# An antibody Fv against a DNA repair methyltransferase

The binder covers a patchwork of helices, strand residues and glycine-rich loops on its target, the methylated-DNA--protein-cysteine methyltransferase of an Actinomycetes bacterium. Every structure and binding effect here is computed, not measured.

Target sequence: MAKALIDTPIGALTVIANDVGVCRVWFGDLNENATGTAVADAHLETALTQLREYFDGERTSFDVTIDRSGRAGFRGEVLDALETVSFGQTTTYGDLAARAGRPKAARAVGSAMATNPIAIIVPCHRVLPTGGGVGQFGGGVPAKEWLLRREGSLD

Starting design: VH: EVQLVESGGGLVQPGGSLRLSCAASGFTFSSLGIHWVRQAPGKGLEWIGEIYPNGGLSNVHEKFKDRFTISVDKAKNSAYLQMNSLRAEDTAVYYCTRQESLYEFAQWLDVWGQGTLVTVSS VL: DIQLTQSPSSLSASVGDRVTITCRASESLDEVSPNILQWYQQKPGKAPKLLIYAEDELESGVPSRFSGSGSGTDFTLTISSLQPEDFATYYCQQNNNRWTFGQGTKLEIK

Computed backbone of the complex, before any changes:
């Protein structure tokens, strides 16, 4: 696995890639061992470049190979549906549950969001409650608000 | 052994300033938030705001944004509440508390300090 | 902000009684997260103590006589058989957007 830490306006992010693709983007310094390969290093470098471009305002979509292993059952279907929510768009927990084939499973969508290993690239920040505000986020509400404002989805 | 300890409370005149500290022991600040909550004498709990040590981003309720600022010093494992332009209605016990979570949205305040009293009086 | 209104504001009860305290949210909580509602106990001069998180999950060390239930806008804390140590003030809390507390329910011995 290859690992890097990048500084962003929402704090440090840890980015991890394996030979399949990017497998982790998460908030803070994740204390994980990394012994890169040439393939994993290439996936990591592509992700770092595109994440920097995203935070600089120059990129609105990611062309990054990600590792989707571990996507099984409804959680997997939620994460797959989440990838279809484009830059500048938002959805709700209920709507995402419906897209994933279980329209009454909002709690299970919340569980899937909490276990999304690849934040930002798999855009969990685009899922909002219907009751106003931005809801909660693994990186904290201020980070979610920052991402949504960057995307034009929050004034 | 997990503890939060507030300090810095005391008597202050209206219009004054005070800085409260929240020192953590038995755990290190993580990516989850540290919160400030106050309670005026005989009144209920009122959320002031939160800070996320990663990135140092804070979210302070609009009621307090003009006068209160939350900060963190990760090296000291401590969070701070800076209070300016204090008024009599700011008299309260001030708690810091730790956010914990099960899921992205299932979050709660599991560790509370004992509180520090701020009295704003002439 | 989502407002939480507790009922009653205060009540008196005897040891052994079954007590229910309600919390009504100004907006449904189901869409965000089923049951993003917590309950806290506070005794005079002490910090609040978490009792129930995620609507119905008991915090470690909390007696099984405490239970939570509810959905949408209406949530309930139940104490099945009051004990002397249960006389306290109880708060509900939600965290959909900004963290808000109910105004509290004071439970007194009678």
């Amino acid at each position: 696995m290859a690992k890097a830490l990048i500084d962003t306006p929402i704090g440090a992010l840890t980015v991890i890639a394996n030979d399949v693709g990017v497998c982790r983007v998460w908030f803070g310094d994740l204390n994980e061992n990394a012994t890169g390969t040439a393939v994993a290093d290439a996936h990591l470098e592509t992700a770092l470049t595109q994440l920097r471009e995203y935070f600089d305002g120059e990129r609105t979509s990611f062309d990054v190979t990600i590792d989707r292993s571990g996507r099984a059952g409804f959680r997997g279907e939620v994460l797959d549906a989440l990838e279809t929510v484009s830059f500048g768009q938002t959805t709700t927990y209920g709507d995402l549950a419906a897209r994933a084939g279980r329209p009454k499973a909002a709690r299970a969508v919340g569980s899937a969001m909490a276990t999304n290993p690849i934040a930002i690239i798999v855009p969990c920040h685009r899922v909002l409650p219907t009751g106003g505000g931005v809801g909660q986020f693994g990186g904290g509400v201020p980070a979610k608000e920052w991402l949504l404002r960057r995307e034009g989805s929050l004034d | 052994e997990v503890q939060l300890v507030e300090s810095g409370g005391g008597l202050v005149q209206p219009g004054g300033s005070l800085r409260l500290s929240c020192a953590a022991s038995g755990f290190t600040f993580s990516s989850l938030g540290i919160h400030w909550v106050r309670q005026a004498p005989g009144k209920g709990l009122e959320w002031i705001g939160e800070i996320y040590p990663n990135g140092g981003l804070s979210n302070v309720h609009e009621k307090f944004k003009d006068r209160f600022t939350i900060s963190v010093d990760k090296a000291k494992n401590s969070a701070y509440l800076q209070m300016n332009s204090l008024r009599a209605e700011d008299t309260a016990v001030y708690y810091c508390t730790r956010q914990e979570s099960l899921y992205e949205f299932a979050q709660w305040l599991d560790v509370w300090g004992q509180g520090t009293l701020v009295t704003v009086s002439s | 902000d989502i407002q939480l209104t507790q009922s009653p504001s205060s009540l008196s009860a005897s040891v052994g009684d079954r007590v229910t305290i309600t919390c009504r949210a100004s907006e449904s909580l189901d869409e965000v997260s089923p049951n993003i509602l917590q309950w806290y106990q506070q005794k005079p001069g002490k910090a609040p103590k978490l009792l129930i998180y995620a609507e119905d999950e008991l915090e470690s060390g909390v007696p099984s006589r405490f239970s939570g239930s509810g959905s949408g806008t209406d949530f309930t804390l139940t104490i099945s058989s009051l004990q002397p140590e249960d006389f306290a003030t109880y708060y509900c809390q939600q965290n959909n957007n900004r963290w808000t507390f109910g105004q509290g329910t004071k439970l007194e011995i009678k």

The prefixes H: and L: mark the binder's heavy and light chains, and unprefixed residues belong to the target. Numbering runs sequentially along each chain rather than following an antibody scheme. The starting design is our first running best.

## Round 1: H:Asn54

We put threonine in place of H:Asn54, a CDR-H2 residue that hydrogen-bonds to the backbone of Ala12. Is this variant predicted to bind worse than the running best?

Result: Yes, far worse. No reliable binding arrangement emerges. Threonine is shorter and branches near the backbone, so it probably cannot reproduce the asparagine's hydrogen bond.

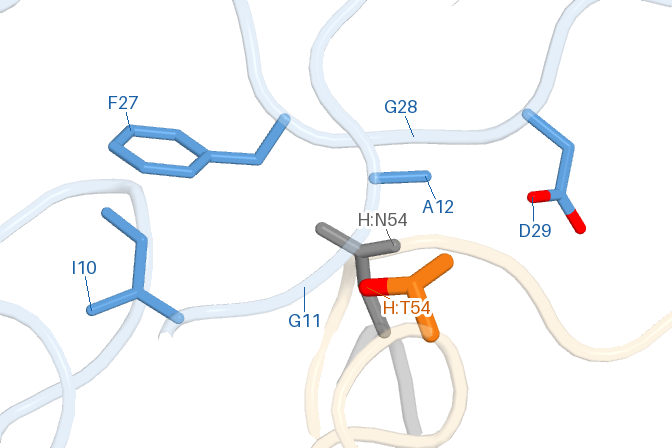
Threonine in place of H:Asn54 near Gly11 and Ala12, with the old side chain gray, the new one orange and target residues blue. Dashes in these pictures mark polar contacts in a single prediction; a bond that most other predictions lack is treated as absent in the text.

## Round 2: H:Leu57

In the same loop, H:Leu57 rests against Ile10 and Pro142. Is predicted binding better with valine in its place, or not?

Result: It is not; it is much worse. The model cannot place this variant with confidence. Valine is also hydrophobic but one carbon shorter, perhaps too short to span both partners.

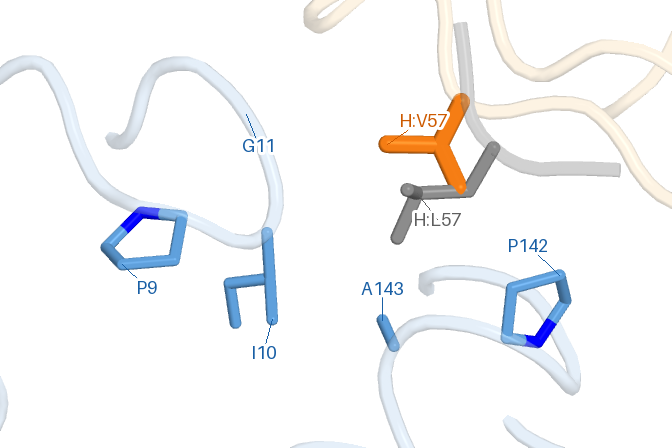
Valine in place of H:Leu57, with Ile10 and Pro142.

## Round 3: H:Phe105

Next comes aspartate in place of H:Phe105, which lies against Gly110 from CDR-H3. Does the variant gain or lose predicted affinity?

Result: It loses a great deal. The docking becomes uncertain. A likely cause is the cost of pulling a carboxylate out of water and setting it against a largely uncharged stretch of helix.

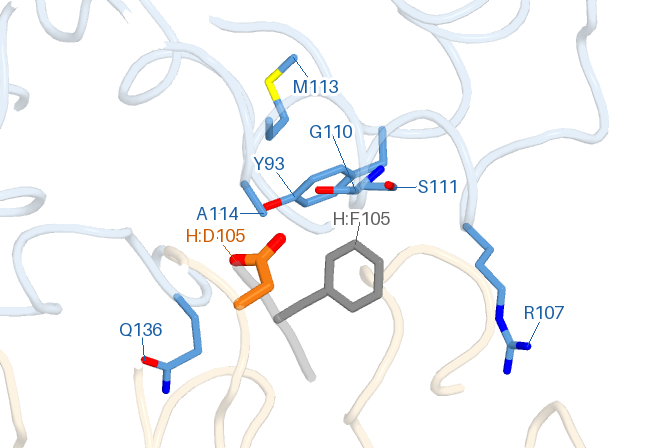
Aspartate in place of H:Phe105, overlaid on the earlier pose near Gly110, Met113 and Ala114.

## Round 4: L:Asp30

L:Asp30, in CDR-L1, has no consistent target contact at this stage. With glutamate in its place, is the design expected to be a poorer binder?

Result: Yes, a poorer binder. No dependable complex is modelled, although the charge is unchanged. The contacts do not explain this loss.

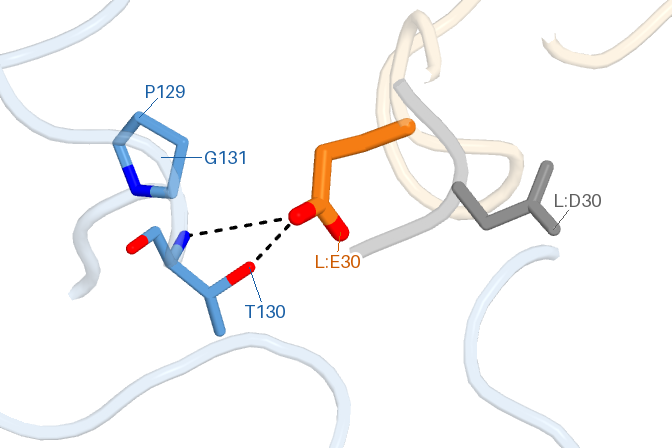
Glutamate in place of L:Asp30, with Pro129, Thr130 and Gly131.

## Round 5: H:Phe105 and L:Asn35

We try methionine in place of H:Phe105, the neighbour of Gly110, and isoleucine in place of L:Asn35, which grazes Arg107. How would you characterise the computed effect on binding?

Result: Neutral; binding is about the same, and the starting design stays. The methionine meets Ala114, the isoleucine meets Arg107, and L:Val32 gains Tyr93. Meanwhile L:Glu27 loses Gly131 and L:Pro34 stops packing against Arg107, so gains and losses may cancel.

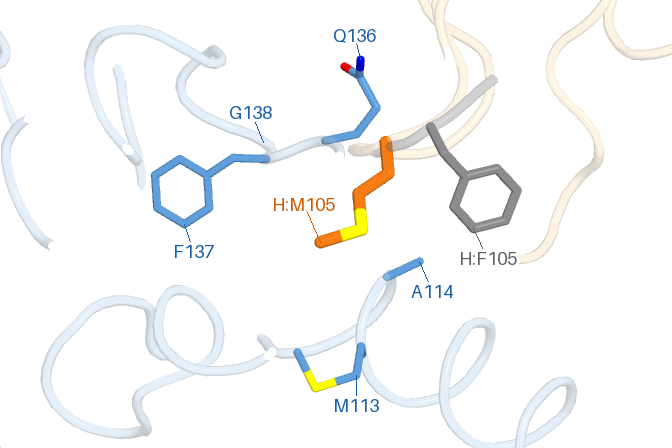
Methionine in place of H:Phe105 near Met113 and Ala114, with the old binder overlaid on the new pose.

## Round 6: H:Glu104

H:Glu104, in CDR-H3, touches Ala114 and Phe137. Does methionine in its place damage the modelled interface?

Result: No, it likely benefits binding, and this variant becomes the running best. Methionine keeps both partners, adds Trp26, Cys124 and Gly138, and forms backbone-to-backbone hydrogen bonds with Ala114 and Gly138. H:Tyr103 also gains Thr115. A flexible, nonpolar side chain apparently suits this hydrophobic recess better than a charged one.

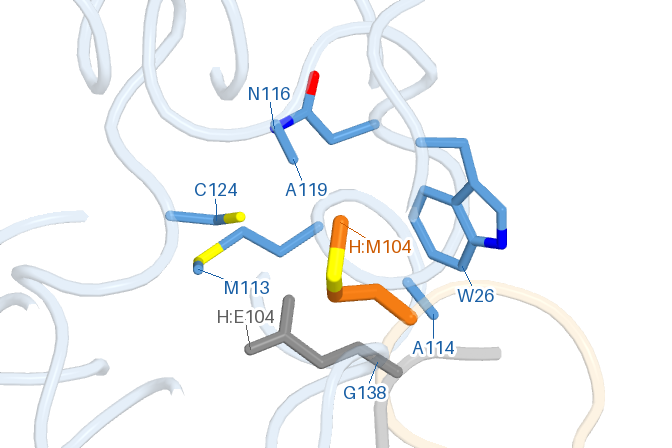
Methionine in place of H:Glu104 among Trp26, Ala114, Cys124 and Gly138, with the old binder overlaid on the new pose.

## Round 7: H:Asn54

H:Asn54 now touches Gly11 as well as bonding to the Ala12 backbone. With lysine in its place, is predicted binding worse than for the running best?

Result: Yes, far worse. The model finds no convincing placement. Lysine is long and charged where threonine is short and neutral, suggesting that this site depends on the particular geometry of asparagine's amide.

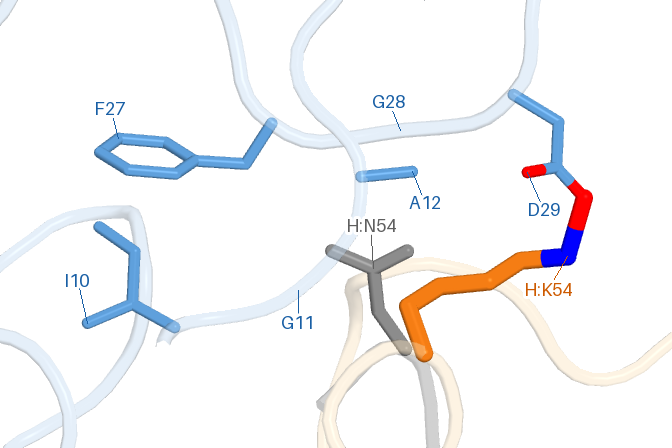
Lysine in place of H:Asn54, with Gly11 and Ala12.

## Round 8: H:Asn54, H:Leu57, H:Tyr103 and L:Ser33

We put glycine in place of H:Asn54, methionine in place of H:Leu57, asparagine in place of H:Tyr103 and tyrosine in place of L:Ser33. The old residues respectively engage Gly11 and Ala12, contact Ile10 and Pro142, cover Ala114 and Thr115, and brush Tyr93 and Gly110. Is computed binding better, or not?

Result: No, it is much worse. The new methionine adds Ala143 and Trp146, and the tyrosine hydrogen-bonds to the backbones of Gly135 and Gln136. However, the glycine loses the Ala12 bond, the asparagine keeps only Ala114, and H:Met104 stops packing against Gly138. Earlier rounds make the Ala12 bond a suspect, but these four substitutions cannot be separated.

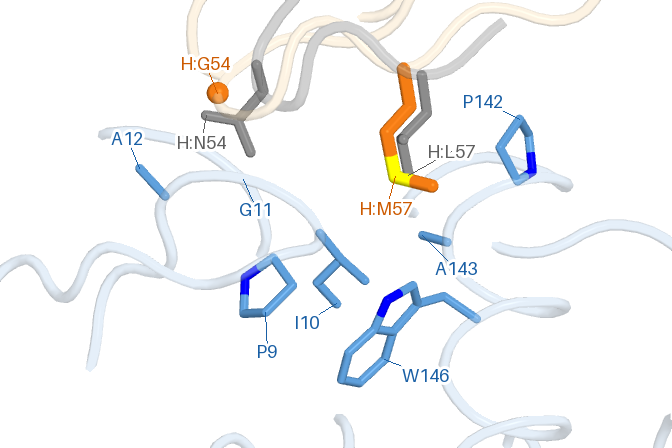
Methionine in place of H:Leu57 and glycine in place of H:Asn54, with Ile10, Ala12, Pro142 and Trp146.

## Round 9: H:Met104 and L:Val32

Now glutamate goes in place of H:Met104, which fills the recess by Trp26 and Cys124, and glutamine in place of L:Val32, which touches Tyr93 and Pro129. Is affinity predicted to rise or fall?

Result: It falls. Glutamate contacts only Ala114, Gln136 and Phe137, without the backbone bonds, and glutamine keeps only Pro129. Other losses include a salt bridge that L:Asp30 makes with Arg107 in the running best. Given round 6, removing the methionine probably contributes; the glutamine's share is unknown.

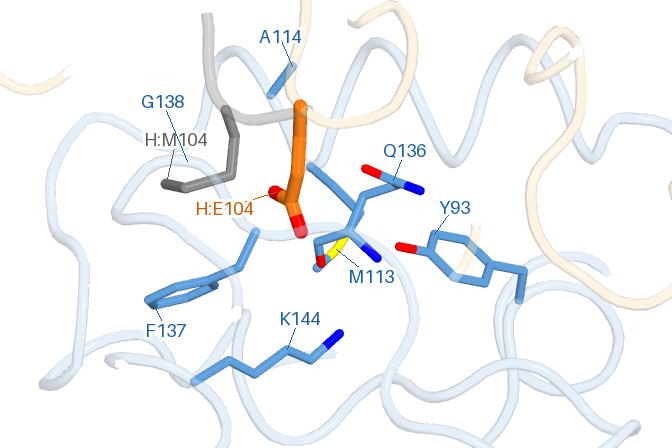
Glutamate in place of H:Met104, with Ala114, Gln136 and Phe137.

## Round 10: H:Tyr103

H:Tyr103 lies over Ala114 and Thr115. Does glycine in its place make a poorer binder in the prediction?

Result: No, a better binder, and the new running best. Glycine only grazes Ala114, so the contacts do not account for the gain. Removing the ring may relieve crowding or let CDR-H3 bend more comfortably.

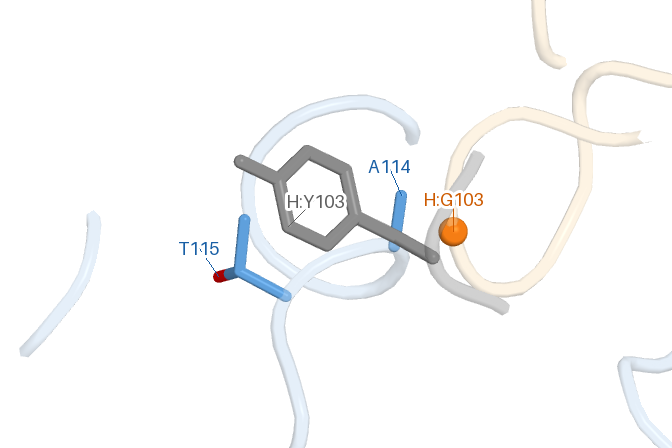
Glycine in place of H:Tyr103, with Ala114 and Thr115.

## Round 11: H:Gly55 and H:Ala106

We put serine in place of H:Gly55, which skims Ile10 and Gly11, and phenylalanine in place of H:Ala106, which has no regular target partner. What is the expected effect on binding?

Result: Favourable; binding improves, and both substitutions carry forward. Serine settles against Ile10 and phenylalanine against Ala114, while L:Val32 loses Pro129. Extra coverage of nonpolar surface is a plausible reason, though neither substitution is tested alone.

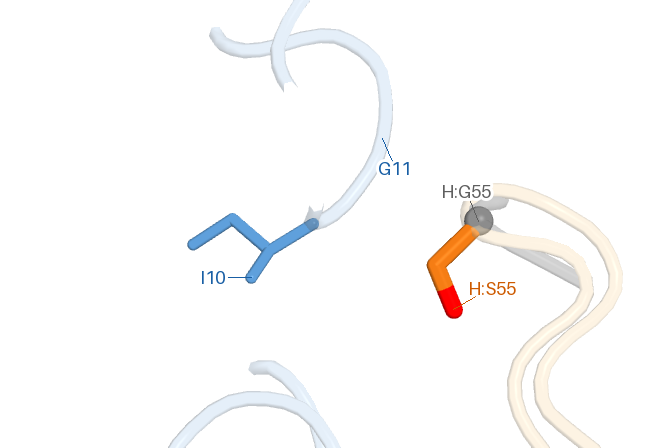
Serine in place of H:Gly55, with Ile10 and Gly11.

## Round 12: H:Leu102, H:Phe105, L:Leu29 and L:Asp30

This round puts glycine in place of H:Leu102 and isoleucine in place of L:Leu29, both without steady target contacts. It adds asparagine in place of H:Phe105, now against Tyr93, Met113, Ala114 and Gln136, and glutamate in place of L:Asp30, the salt-bridge partner of Arg107. Does the combination harm the predicted interface?

Result: No, binding likely benefits, and all four join the running best. Asparagine hydrogen-bonds to the backbones of Gly110 and Ala114 while touching Met113 and Ala114. The glycine grazes Ala114, the isoleucine remains out of contact, and the glutamate only brushes Arg107. Elsewhere, H:Asn59 bonds to Glu145, H:Met104 gains Ala119, L:Glu27 gains Gly131, and L:Glu31 loses Pro129 and Thr130.

Unlike aspartate, a neutral amide can donate hydrogen bonds to backbone carbonyls, which may help here. Still, the credit belongs to the group, which even includes the substitution that fares worse alone in round 4.

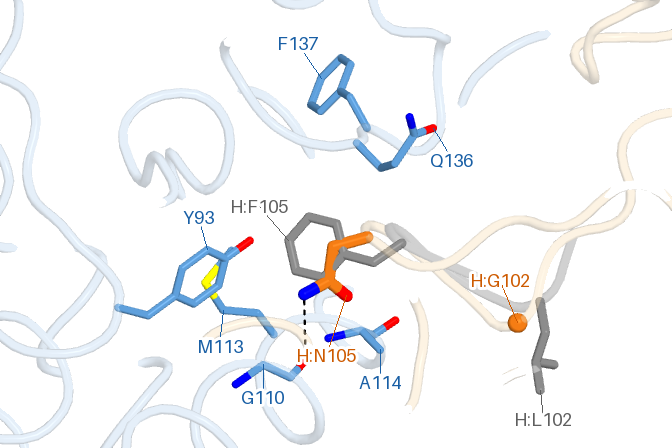
Asparagine in place of H:Phe105 and glycine in place of H:Leu102, with Gly110, Met113 and Ala114.

## Round 13: L:Pro34

L:Pro34 no longer holds any steady target contact. Is a variant with glycine in its place predicted to bind worse?

Result: No, it is about equivalent, and the running best stands. Glycine skims Arg107, L:Trp99 gains Gln136, and L:Glu27 loses Gly131. The proline's rigidity seems dispensable here.

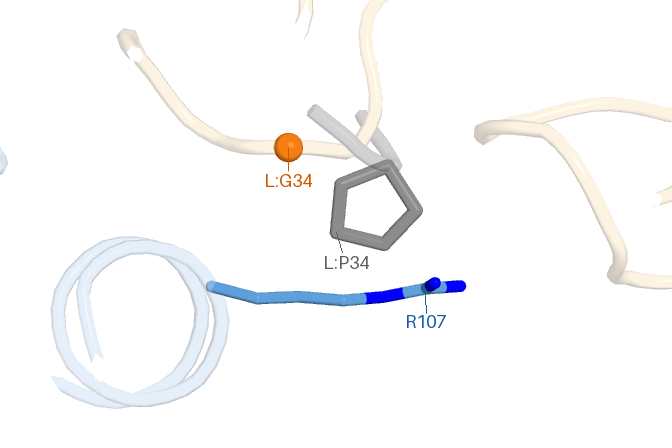
Glycine in place of L:Pro34 near Arg107, with the old binder overlaid on the new pose.

## Round 14: H:Ser58

H:Ser58 makes only glancing contact with Pro142. Is modelled binding better with alanine in its place, or not?

Result: Not better; it is essentially unchanged, so serine stays. Alanine touches Pro142 just as lightly, and L:Glu27 loses Gly131. The hydroxyl probably contributes little.

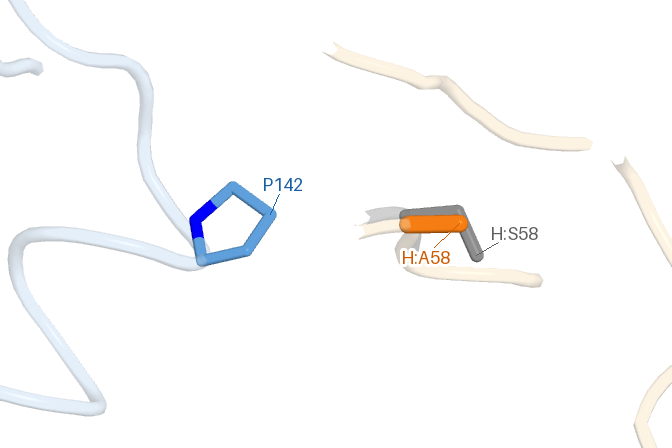
Alanine in place of H:Ser58, with Pro142.

## Round 15: H:Ser58 and L:Ser33

We try arginine in place of H:Ser58, at the edge of Pro142, and glutamate in place of L:Ser33, now at the edge of Arg107. Does the design gain or lose computed affinity?

Result: Neither; affinity is roughly conserved, and the pair is not kept. Arginine only brushes Pro142, while glutamate lies against Arg107 without a salt bridge. H:Leu57 gains Ala143 and L:Glu27 loses Gly131. Both positions may be exposed enough to tolerate charge without profiting from it.

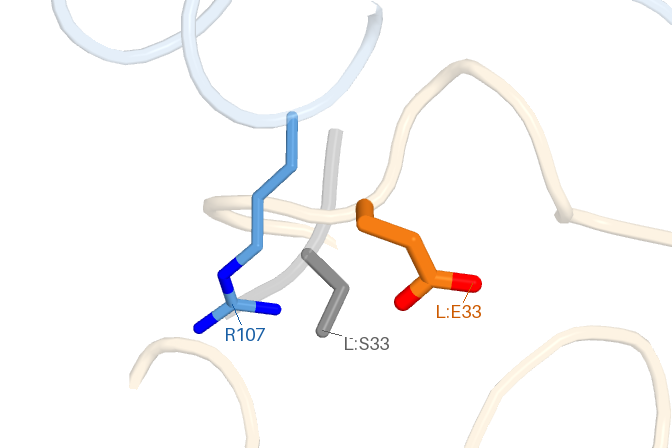
Glutamate in place of L:Ser33, with Arg107.

## Round 16: H:Glu50 and H:Tyr52

We put arginine in place of H:Glu50, which grazes Val141 and Pro142, and valine in place of H:Tyr52, which covers Gly140 and Pro142. Is this predicted to be a poorer binder?

Result: Yes, a far poorer one. No trustworthy arrangement is found. Losing a flat ring against glycine and proline could be responsible, as could the bulky charge reversal beside it.

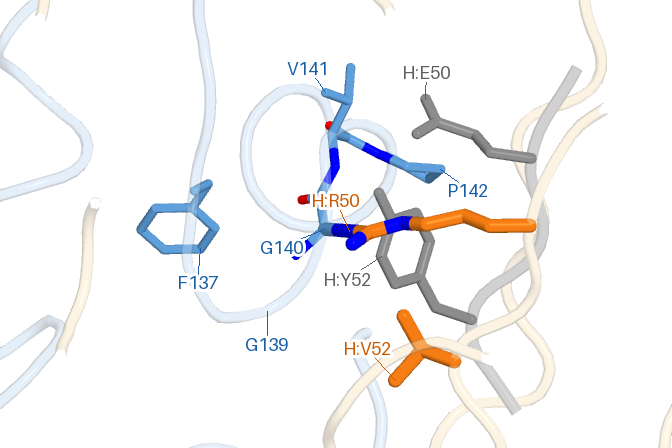
Valine in place of H:Tyr52 and arginine in place of H:Glu50, with Gly140, Val141 and Pro142.

## What this target wants

The best design overall comes from round 12 and also carries the substitutions of rounds 6, 10 and 11. It is predicted to bind far better than the start, with a confidently modelled interface.

Final design: VH: EVQLVESGGGLVQPGGSLRLSCAASGFTFSSLGIHWVRQAPGKGLEWIGEIYPNSGLSNVHEKFKDRFTISVDKAKNSAYLQMNSLRAEDTAVYYCTRQESGGMNFQWLDVWGQGTLVTVSS VL: DIQLTQSPSSLSASVGDRVTITCRASESIEEVSPNILQWYQQKPGKAPKLLIYAEDELESGVPSRFSGSGSGTDFTLTISSLQPEDFATYYCQQNNNRWTFGQGTKLEIK

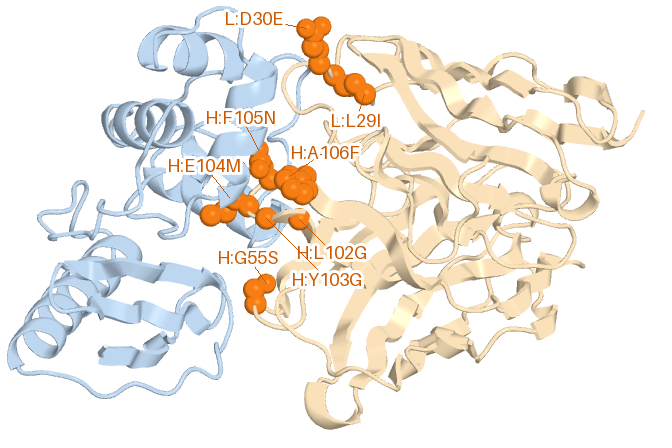
The whole final complex, with the target pale blue, the binder pale orange and side chains that differ from the start as orange spheres.

In CDR-H3, the predictions favor a flexible hydrophobic side chain at H:104, where methionine reaches Trp26, Phe27, Ala114, Ala119, Cys124 and Phe137 while its backbone bonds to Ala114 and Gly138. They prefer glycine to tyrosine at H:103. A neutral amide at H:105 and an aromatic ring at H:106 suit the helix around Ala114, although both are supported only in combinations.

In CDR-H2, they favor keeping H:Asn54 for the Ala12 backbone, H:Leu57 across Ile10 and Pro142, and probably H:Tyr52 over Gly140 and Pro142. H:Ser55 against Ile10 and H:Asn59 bonded to Glu145 complete that patch, while H:58 appears tolerant.

The light chain supplies L:Val32 against Tyr93, a salt bridge from L:Glu55 to Arg107, and asparagines at L:95 to L:97 along the loop from Pro129 to Gln136. None of these is tested alone.

The predictions argue against acidic side chains at H:104 or H:105, against replacing H:Asn54, and against shortening H:Leu57. Overall, they favor nonpolar filling of the recess and uncharged hydrogen bonds to the target's exposed backbone over simply adding bulk.